# Tuning a nanobody against a Burkholderiales HIT domain protein

The target is a HIT domain-containing protein from Burkholderiales.

Target sequence: MHTETPASCPLCQPQDETLIWHDEQFRVIAVDDPAYPGFTRVIWNAHAAEMTDLPPAARAHLMQAVWTVEQALRDTLQPHKINLASLGNMVPHLHWHLIPRWQDDLHFPDPVWAAPKHDPARHVIWHDSRLKAIRARLPECHAHIRSALALR

Starting nanobody, numbered sequentially along the chain: EVQLVESGGGLVQAGGSLRLSCAASGRTDSINTIGWFRQAPGKERTFVARIYLKSGITYYADSVKGRFTISRDNAKNTVYLQMNSLKPEDTAIYYCAAEDKRSGALDYAYWGQGTQVTVSS

Predicted complex (target, then binder):
């Protein structure tokens, strides 16, 4: 797969992002995935493919932002686990995925890109009062992320 | 295992102020948020304010923003609700409640007994 250039990179030229936070170096967006409420990305604004392409201070800065978002997700949503993944095979522009996981989510304990562990019809049971409470907390979760990043 | 005790309720004239306290005891290291809720006669219990104990970050219902302030004293395991510019509509039993970070269910596992706030016109 050809590595995208800044002009053709969807993260350099974003469309329809749900922005939680933006500053000069990075931004934080919500990922609209109904199966994974709270799915969040921290995106480095400049076009860089790998963490080690960044100067050491910038690496530390980006990872501090990732951990700040992770703590906010844990505090507000109380998932059983957070998955952190950089990946980037399709879009080689540095971004971190933060994925709240519950033991009864669609793929647990497998990665969200694996074959579903559970029948999608079981996801109806997942739509009980727990899922509704998680989704209702999302606006507060996003406000919490903004506050936590501002205090850093 | 966690006990919550409210205090500071009472009768106050409209425009006045009250400060509620919520003292937590027991296994307080298991809780990550304390919130205030209120219930007017014949109505459902509603959210008022929440504080995240580690960060100090706070959230408020729209009906109380700018008038109420939630704060904490972690050394005393106590959370406060400063209620200013009180209105008759604020009349309710006020409950403090705590989320247990071990549950994973976003529910309030621990509740206080409640304290009455009455705002006269």
């Amino acid at each position: 797969m050809h590595t995208e250039t800044p002009a053709s990179c969807p993260l350099c030229q974003p469309q329809d992002e749900t922005l939680i936070w933006h500053d000069e170096q990075f931004r934080v967006i919500a990922v609209d995935d109904p199966a994974y409420p709270g799915f969040t990305r921290v995106i480095w604004n400049a076009h860089a493919a790998e963490m080690t392409d960044l100067p050491p201070a910038a690496r530390a800065h980006l990872m501090q932002a990732v951990w700040t978002v992770e703590q906010a997700l844990r505090d507000t949503l109380q998932p059983h686990k957070i998955n952190l993944a950089s990946l980037g095979n399709m879009v080689p522009h540095l971004h971190w995925h933060l994925i709240p996981r519950w033991q009864d989510d669609l793929h647990f304990p497998d990665p969200v890109w694996a074959a579903p562990k559970h029948d999608p019809a079981r996801h109806v049971i997942w739509h009980d009062s727990r899922l509704k409470a998680i989704r209702a907390r999302l606006p507060e979760c996003h406000a919490h992320i903004r506050s936590a990043l501002a205090l850093r | 295992e966690v006990q919550l005790v409210e205090s500071g309720g009472g009768l106050v004239q409209a425009g006045g102020s009250l400060r509620l306290s919520c003292a937590a005891s027991g296994r307080t290291d298991s809780i990550n948020t304390i919130g205030w809720f209120r219930q007017a006669p014949g109505k459902e219990r509603t959210f008022v304010a929440r504080i995240y104990l580690k960060s100090g970050i706070t959230y408020y219902a729209d009906s109380v923003k700018g008038r109420f302030t939630i704060s904490r004293d972690n050394a005393k395991n106590t959370v406060y609700l400063q209620m200013n510019s009180l209105k008759p509509e604020d009349t309710a039993i006020y409950y403090c409640a705590a989320e247990d970070k071990r549950s994973g269910a976003l529910d309030y596992a621990y509740w206080g007994q409640g304290t009455q706030v009455t705002v006269s016109s």

Every structure here, and every effect on binding, is a computed prediction rather than a measurement.

## CDR2 and the target's helices

Y59F, in the nanobody's CDR2, is a predicted loss. In the parent, which for now is the starting design, Y59 rests against E140 and A143 on a target helix. With phenylalanine there, the nanobody no longer settles into a reliable pose. Only a hydroxyl has been removed, and it makes no steady hydrogen bond in this parent, so the contacts do not explain the result.

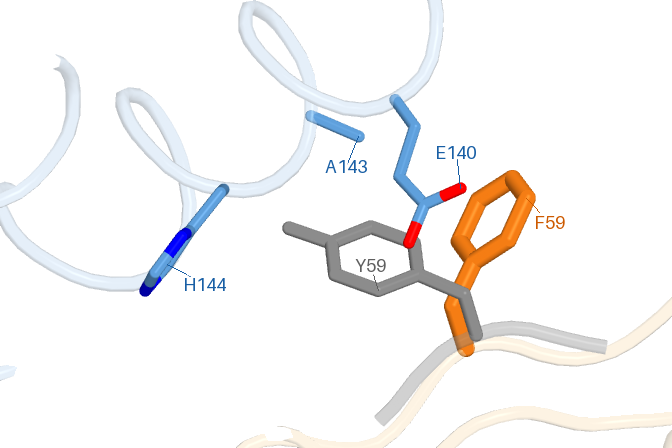
Y59F beside target E140, A143 and H144, with the old side chain in gray, the new one in orange and the target's residues in blue. Here and below, any dashes link polar atoms that lie close in one sampled model; some don't hold up in repeat predictions, and the text doesn't count them.

Y52T also comes out behind in the prediction, and its placement is uncertain. The nanobody's Y52 spans two helical stretches of the target, touching D75 and T76 on one and H144 on the other while hydrogen bonding to E140. Threonine has a hydroxyl too, but is probably too short to bridge them.

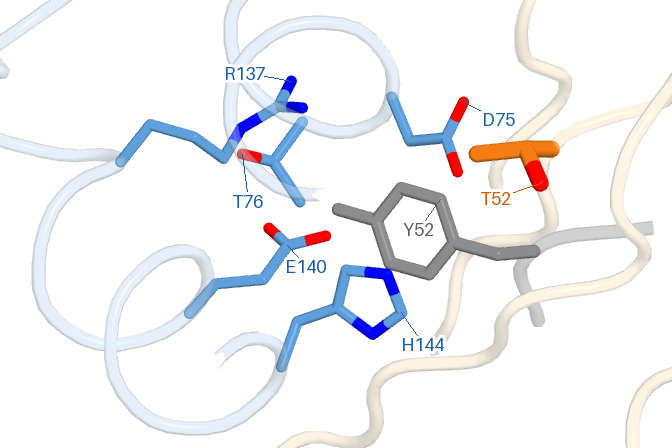
Y52T with target D75, T76, R137, E140 and H144.

I57S is predicted to be harmful. The parent's I57 lies along the target helix, against H144, S147, A148 and L151, whereas the serine variant cannot be placed with confidence. A small polar side chain presumably leaves this partly hydrophobic patch uncovered.

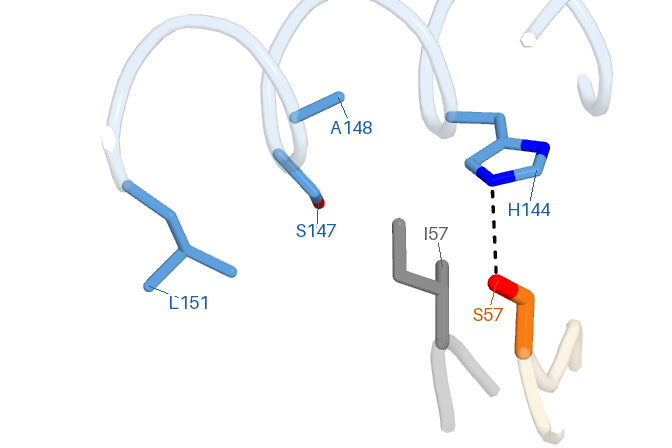
I57S with target H144, S147, A148 and L151.

R50V gives a predicted loss. The nanobody's R50 sits in a mixed environment, forming a salt bridge with target E140 while lying close to the positive charge of target R137. Valine would remove both the attraction and the repulsion, and the pose becomes unreliable. That suggests the salt bridge is worth more than the clash of charges costs.

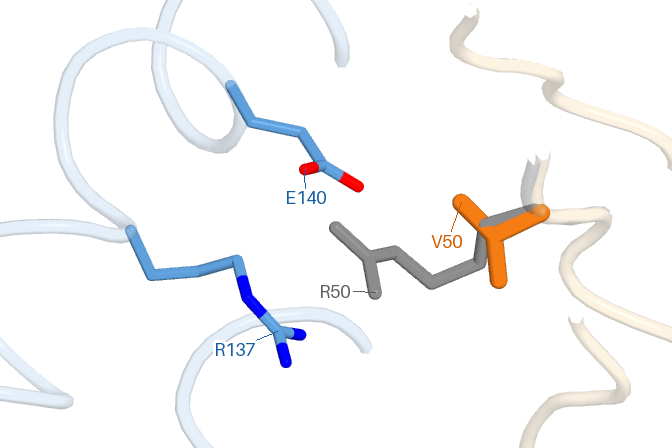
R50V, laid onto the parent's pose, with target R137 and E140.

Y52R falls behind in the prediction, again without a dependable pose. Arginine has the reach that threonine lacks and could in principle pair with target D75 or E140. Reach alone seems insufficient, perhaps because the site needs tyrosine's flat ring against T76 and H144. None of these substitutions is carried forward.

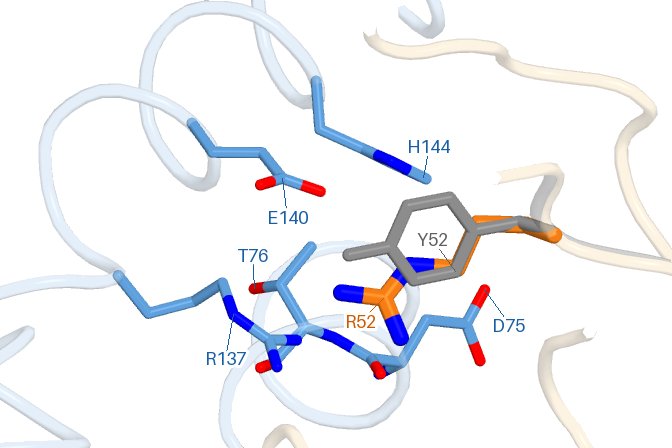
Y52R, laid onto the parent's pose, with target D75, T76, R137, E140 and H144.

## Position 106 in CDR3 and position 54 in CDR2

L106I is a predicted gain and becomes the parent. Leucine at this CDR3 position touches target L77, Q78, I134 and R137. Isoleucine keeps those contacts except for Q78, and the backbone of the nanobody's G104 picks up a hydrogen bond to target W102. Branching closer to the backbone may seat the loop better while preserving its hydrophobic contact.

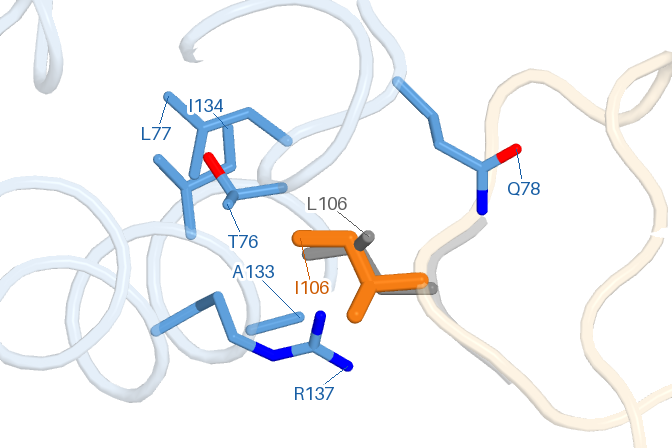
L106I among target L77, Q78, I134, R137 and their neighbors.

K54R comes out far ahead in the prediction and joins L106I in the parent. The lysine has no consistent contact with the target, but arginine lies against Q71 and forms a salt bridge with D75. Both side chains are positive, so the difference probably lies in geometry. Arginine reaches a little farther, and its flat guanidinium group is well shaped to meet a carboxylate.

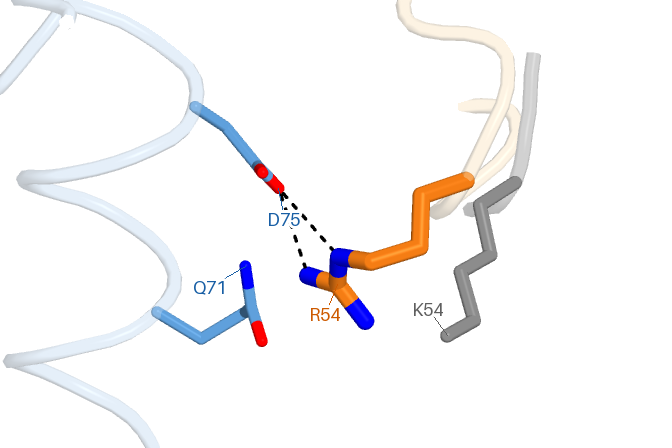
K54R with target Q71 and D75.

I106E is predicted to be harmful, so isoleucine stays. The glutamate forms a salt bridge with target R137 and still leans on it, but loses touch with L77 and I134. The loop's backbone hydrogen bonds shift too: the nanobody's G104 trades target W102 and R130 for Q78, while its A105 lets go of Q78. The new charge pair apparently cannot make up for the lost hydrophobic contact and the disturbed loop.

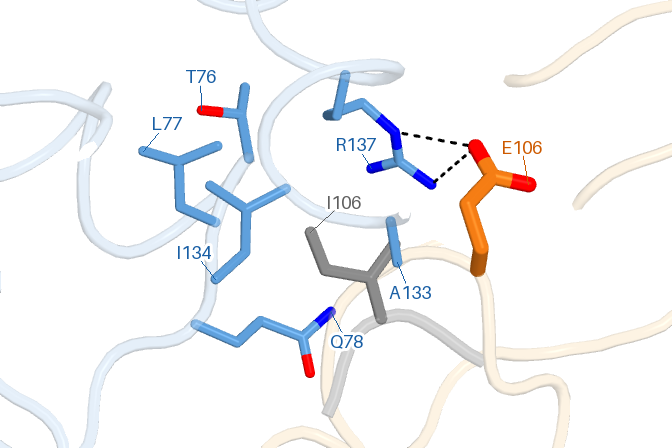
I106E among target L77, Q78, I134, R137 and their neighbors.

## CDR2 around target E140 and H144

R50L brings a large predicted loss. Leucine is bulkier than the valine tried earlier, but it is no more able to replace the salt bridge from R50 to target E140, and no trustworthy pose emerges. Hydrophobic bulk seems a poor substitute for charge here.

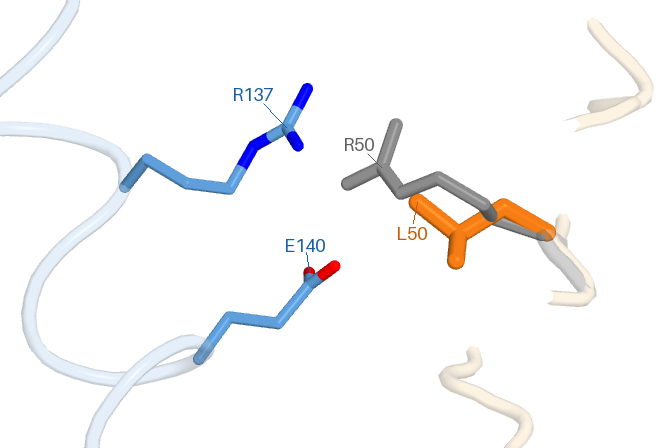
R50L, laid onto the parent's pose, with target R137 and E140.

Y52D lands far behind in the prediction. In the current parent, Y52 contacts target D75, T76, E140 and H144 and hydrogen bonds to both R137 and E140. The aspartate variant has no well-defined position on the target. It likely suffers both from losing the ring and from bringing a negative charge near D75 and E140.

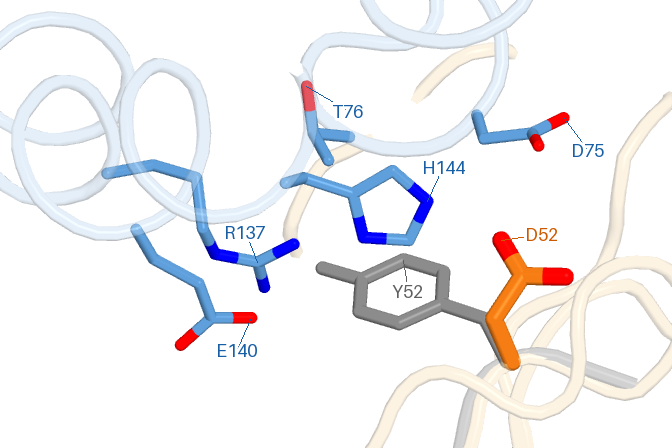
Y52D, laid onto the parent's pose, with target D75, T76, R137, E140 and H144.

Y52K is predicted to be very harmful as well, and its pose is also uncertain. Lysine's charge should suit the target's acidic residues, but its thin, flexible chain cannot copy tyrosine's broad contact. With neutral, negative and positive replacements all behind, the likeliest common cause is the missing phenol group. Y52 stays.

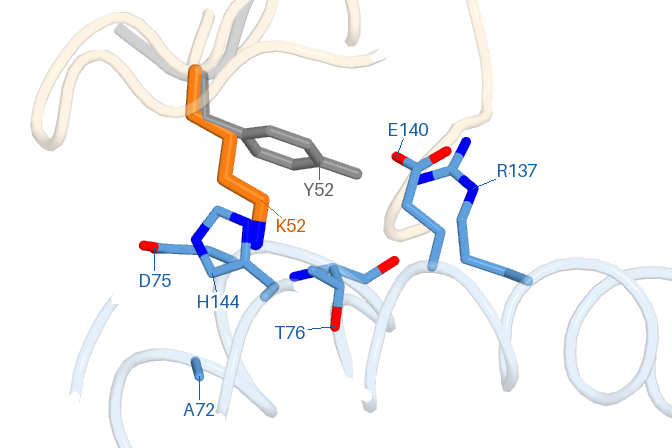
Y52K, laid onto the parent's pose, with target D75, T76, R137, E140 and H144.

S55D comes out ahead in the prediction and is carried forward. The nanobody's serine only grazes target H144, whereas aspartate hydrogen bonds to it. There are apparent costs: the new negative charge is close to target D75, and in CDR3 the backbone of A105 loses its hydrogen bond to target Q78. The bond to H144 seems to outweigh them, and the nanobody's adjacent R54 may soften the repulsion.

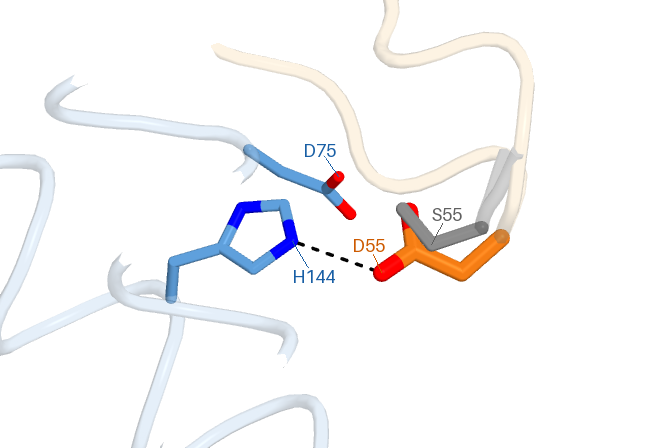
S55D with target D75 and H144.

Y59S is a predicted loss, and the tyrosine is kept. In this parent, Y59 touches target E140 and H144 and hydrogen bonds to both the side chain and the backbone of H144. Serine gives up H144, contacting and hydrogen bonding to E140, and the nanobody's R50 also settles against E140. Since phenylalanine fell behind too, the position may need ring and hydroxyl together.

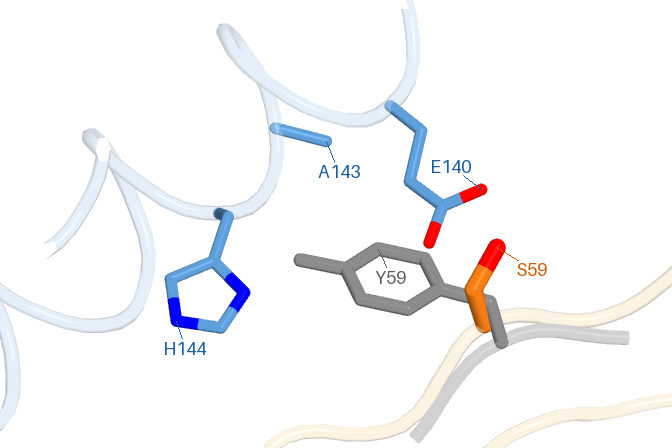
Y59S with target E140, A143 and H144.

## The target's Q78 loop and the R137–E140 pair

D100Q, in CDR3, is predicted to be helpful and enters the parent. Old and new residues alike hydrogen bond to target Q78 through their backbone, so the changes lie elsewhere. The nanobody's N32 now touches Q78, its G104 makes a backbone-to-backbone hydrogen bond with Q78, and its R50 rests against target R137. Meanwhile Y59 loses its hold on target H144. Removing the charge may let CDR3 settle differently, but no contact of the glutamine side chain explains the gain.

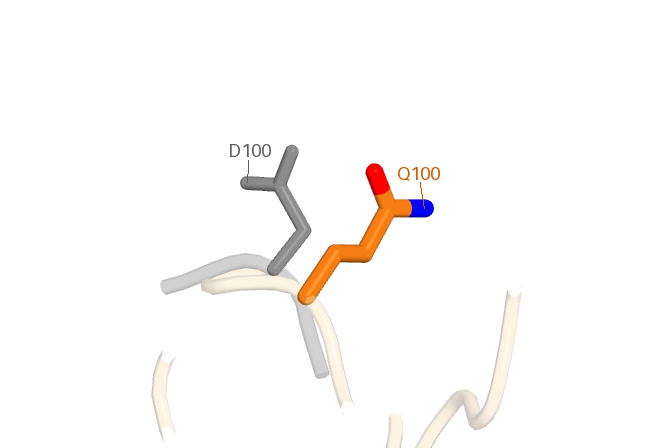
D100Q, with no target residue close enough to be drawn.

R50E produces a large predicted loss and is dropped. The parent's R50 lies against target R137 and keeps its salt bridge to E140. Glutamate could in principle pair with R137, but it would face a like charge in E140, and the variant finds no convincing pose. As with valine and leucine, losing the bridge to E140 is the probable cause.

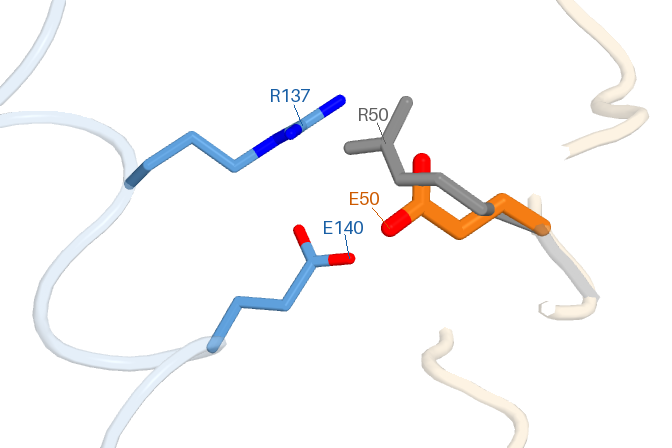
R50E, laid onto the parent's pose, with target R137 and E140.

## What this target wants

The best design combines K54R, S55D, D100Q and L106I. It comes out far ahead of the start in the prediction, and its modelled interface is confident.

Final sequence: EVQLVESGGGLVQAGGSLRLSCAASGRTDSINTIGWFRQAPGKERTFVARIYLRDGITYYADSVKGRFTISRDNAKNTVYLQMNSLKPEDTAIYYCAAEQKRSGAIDYAYWGQGTQVTVSS

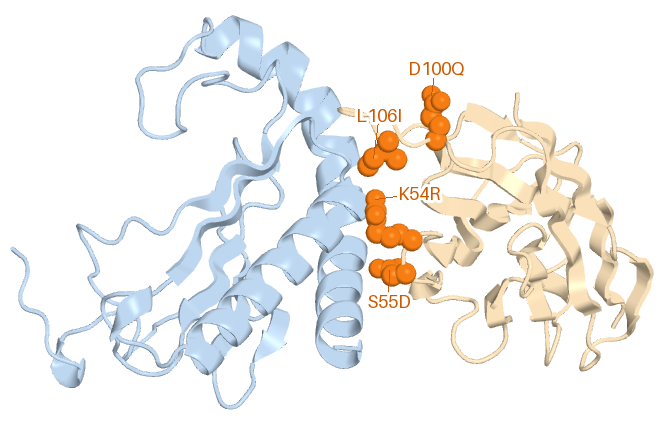
The whole final complex, with the target in pale blue, the nanobody in pale orange and the side chains that differ from the start as orange spheres.

The predictions favor a CDR2 that matches the target's helices in both shape and charge. That means arginine at 50 to pair with target E140, tyrosine at 52 to span D75, T76 and H144, isoleucine at 57 to cover the patch from H144 to L151, and tyrosine at 59 against E140 and A143. Arginine at 54, reaching target D75, gives the largest predicted gain, and aspartate at 55 adds a hydrogen bond to target H144.

In CDR3, they favor neutral glutamine over aspartate at 100, and hydrophobic isoleucine at 106, although its only steady contact in the final model is target R137. Much of this loop's grip comes from backbone hydrogen bonds to target Q78, W102 and R130. The nanobody's E99, never varied, also hydrogen bonds to Q78 and pairs with R137.

The predictions argue against replacing either CDR2 tyrosine, putting a small polar residue at 57, or removing or reversing the charge at 50. They also warn against judging charges one pair at a time: R50 and D55 are favored despite nearby like charges on the target, while glutamate at 106 gains a salt bridge and still comes out behind.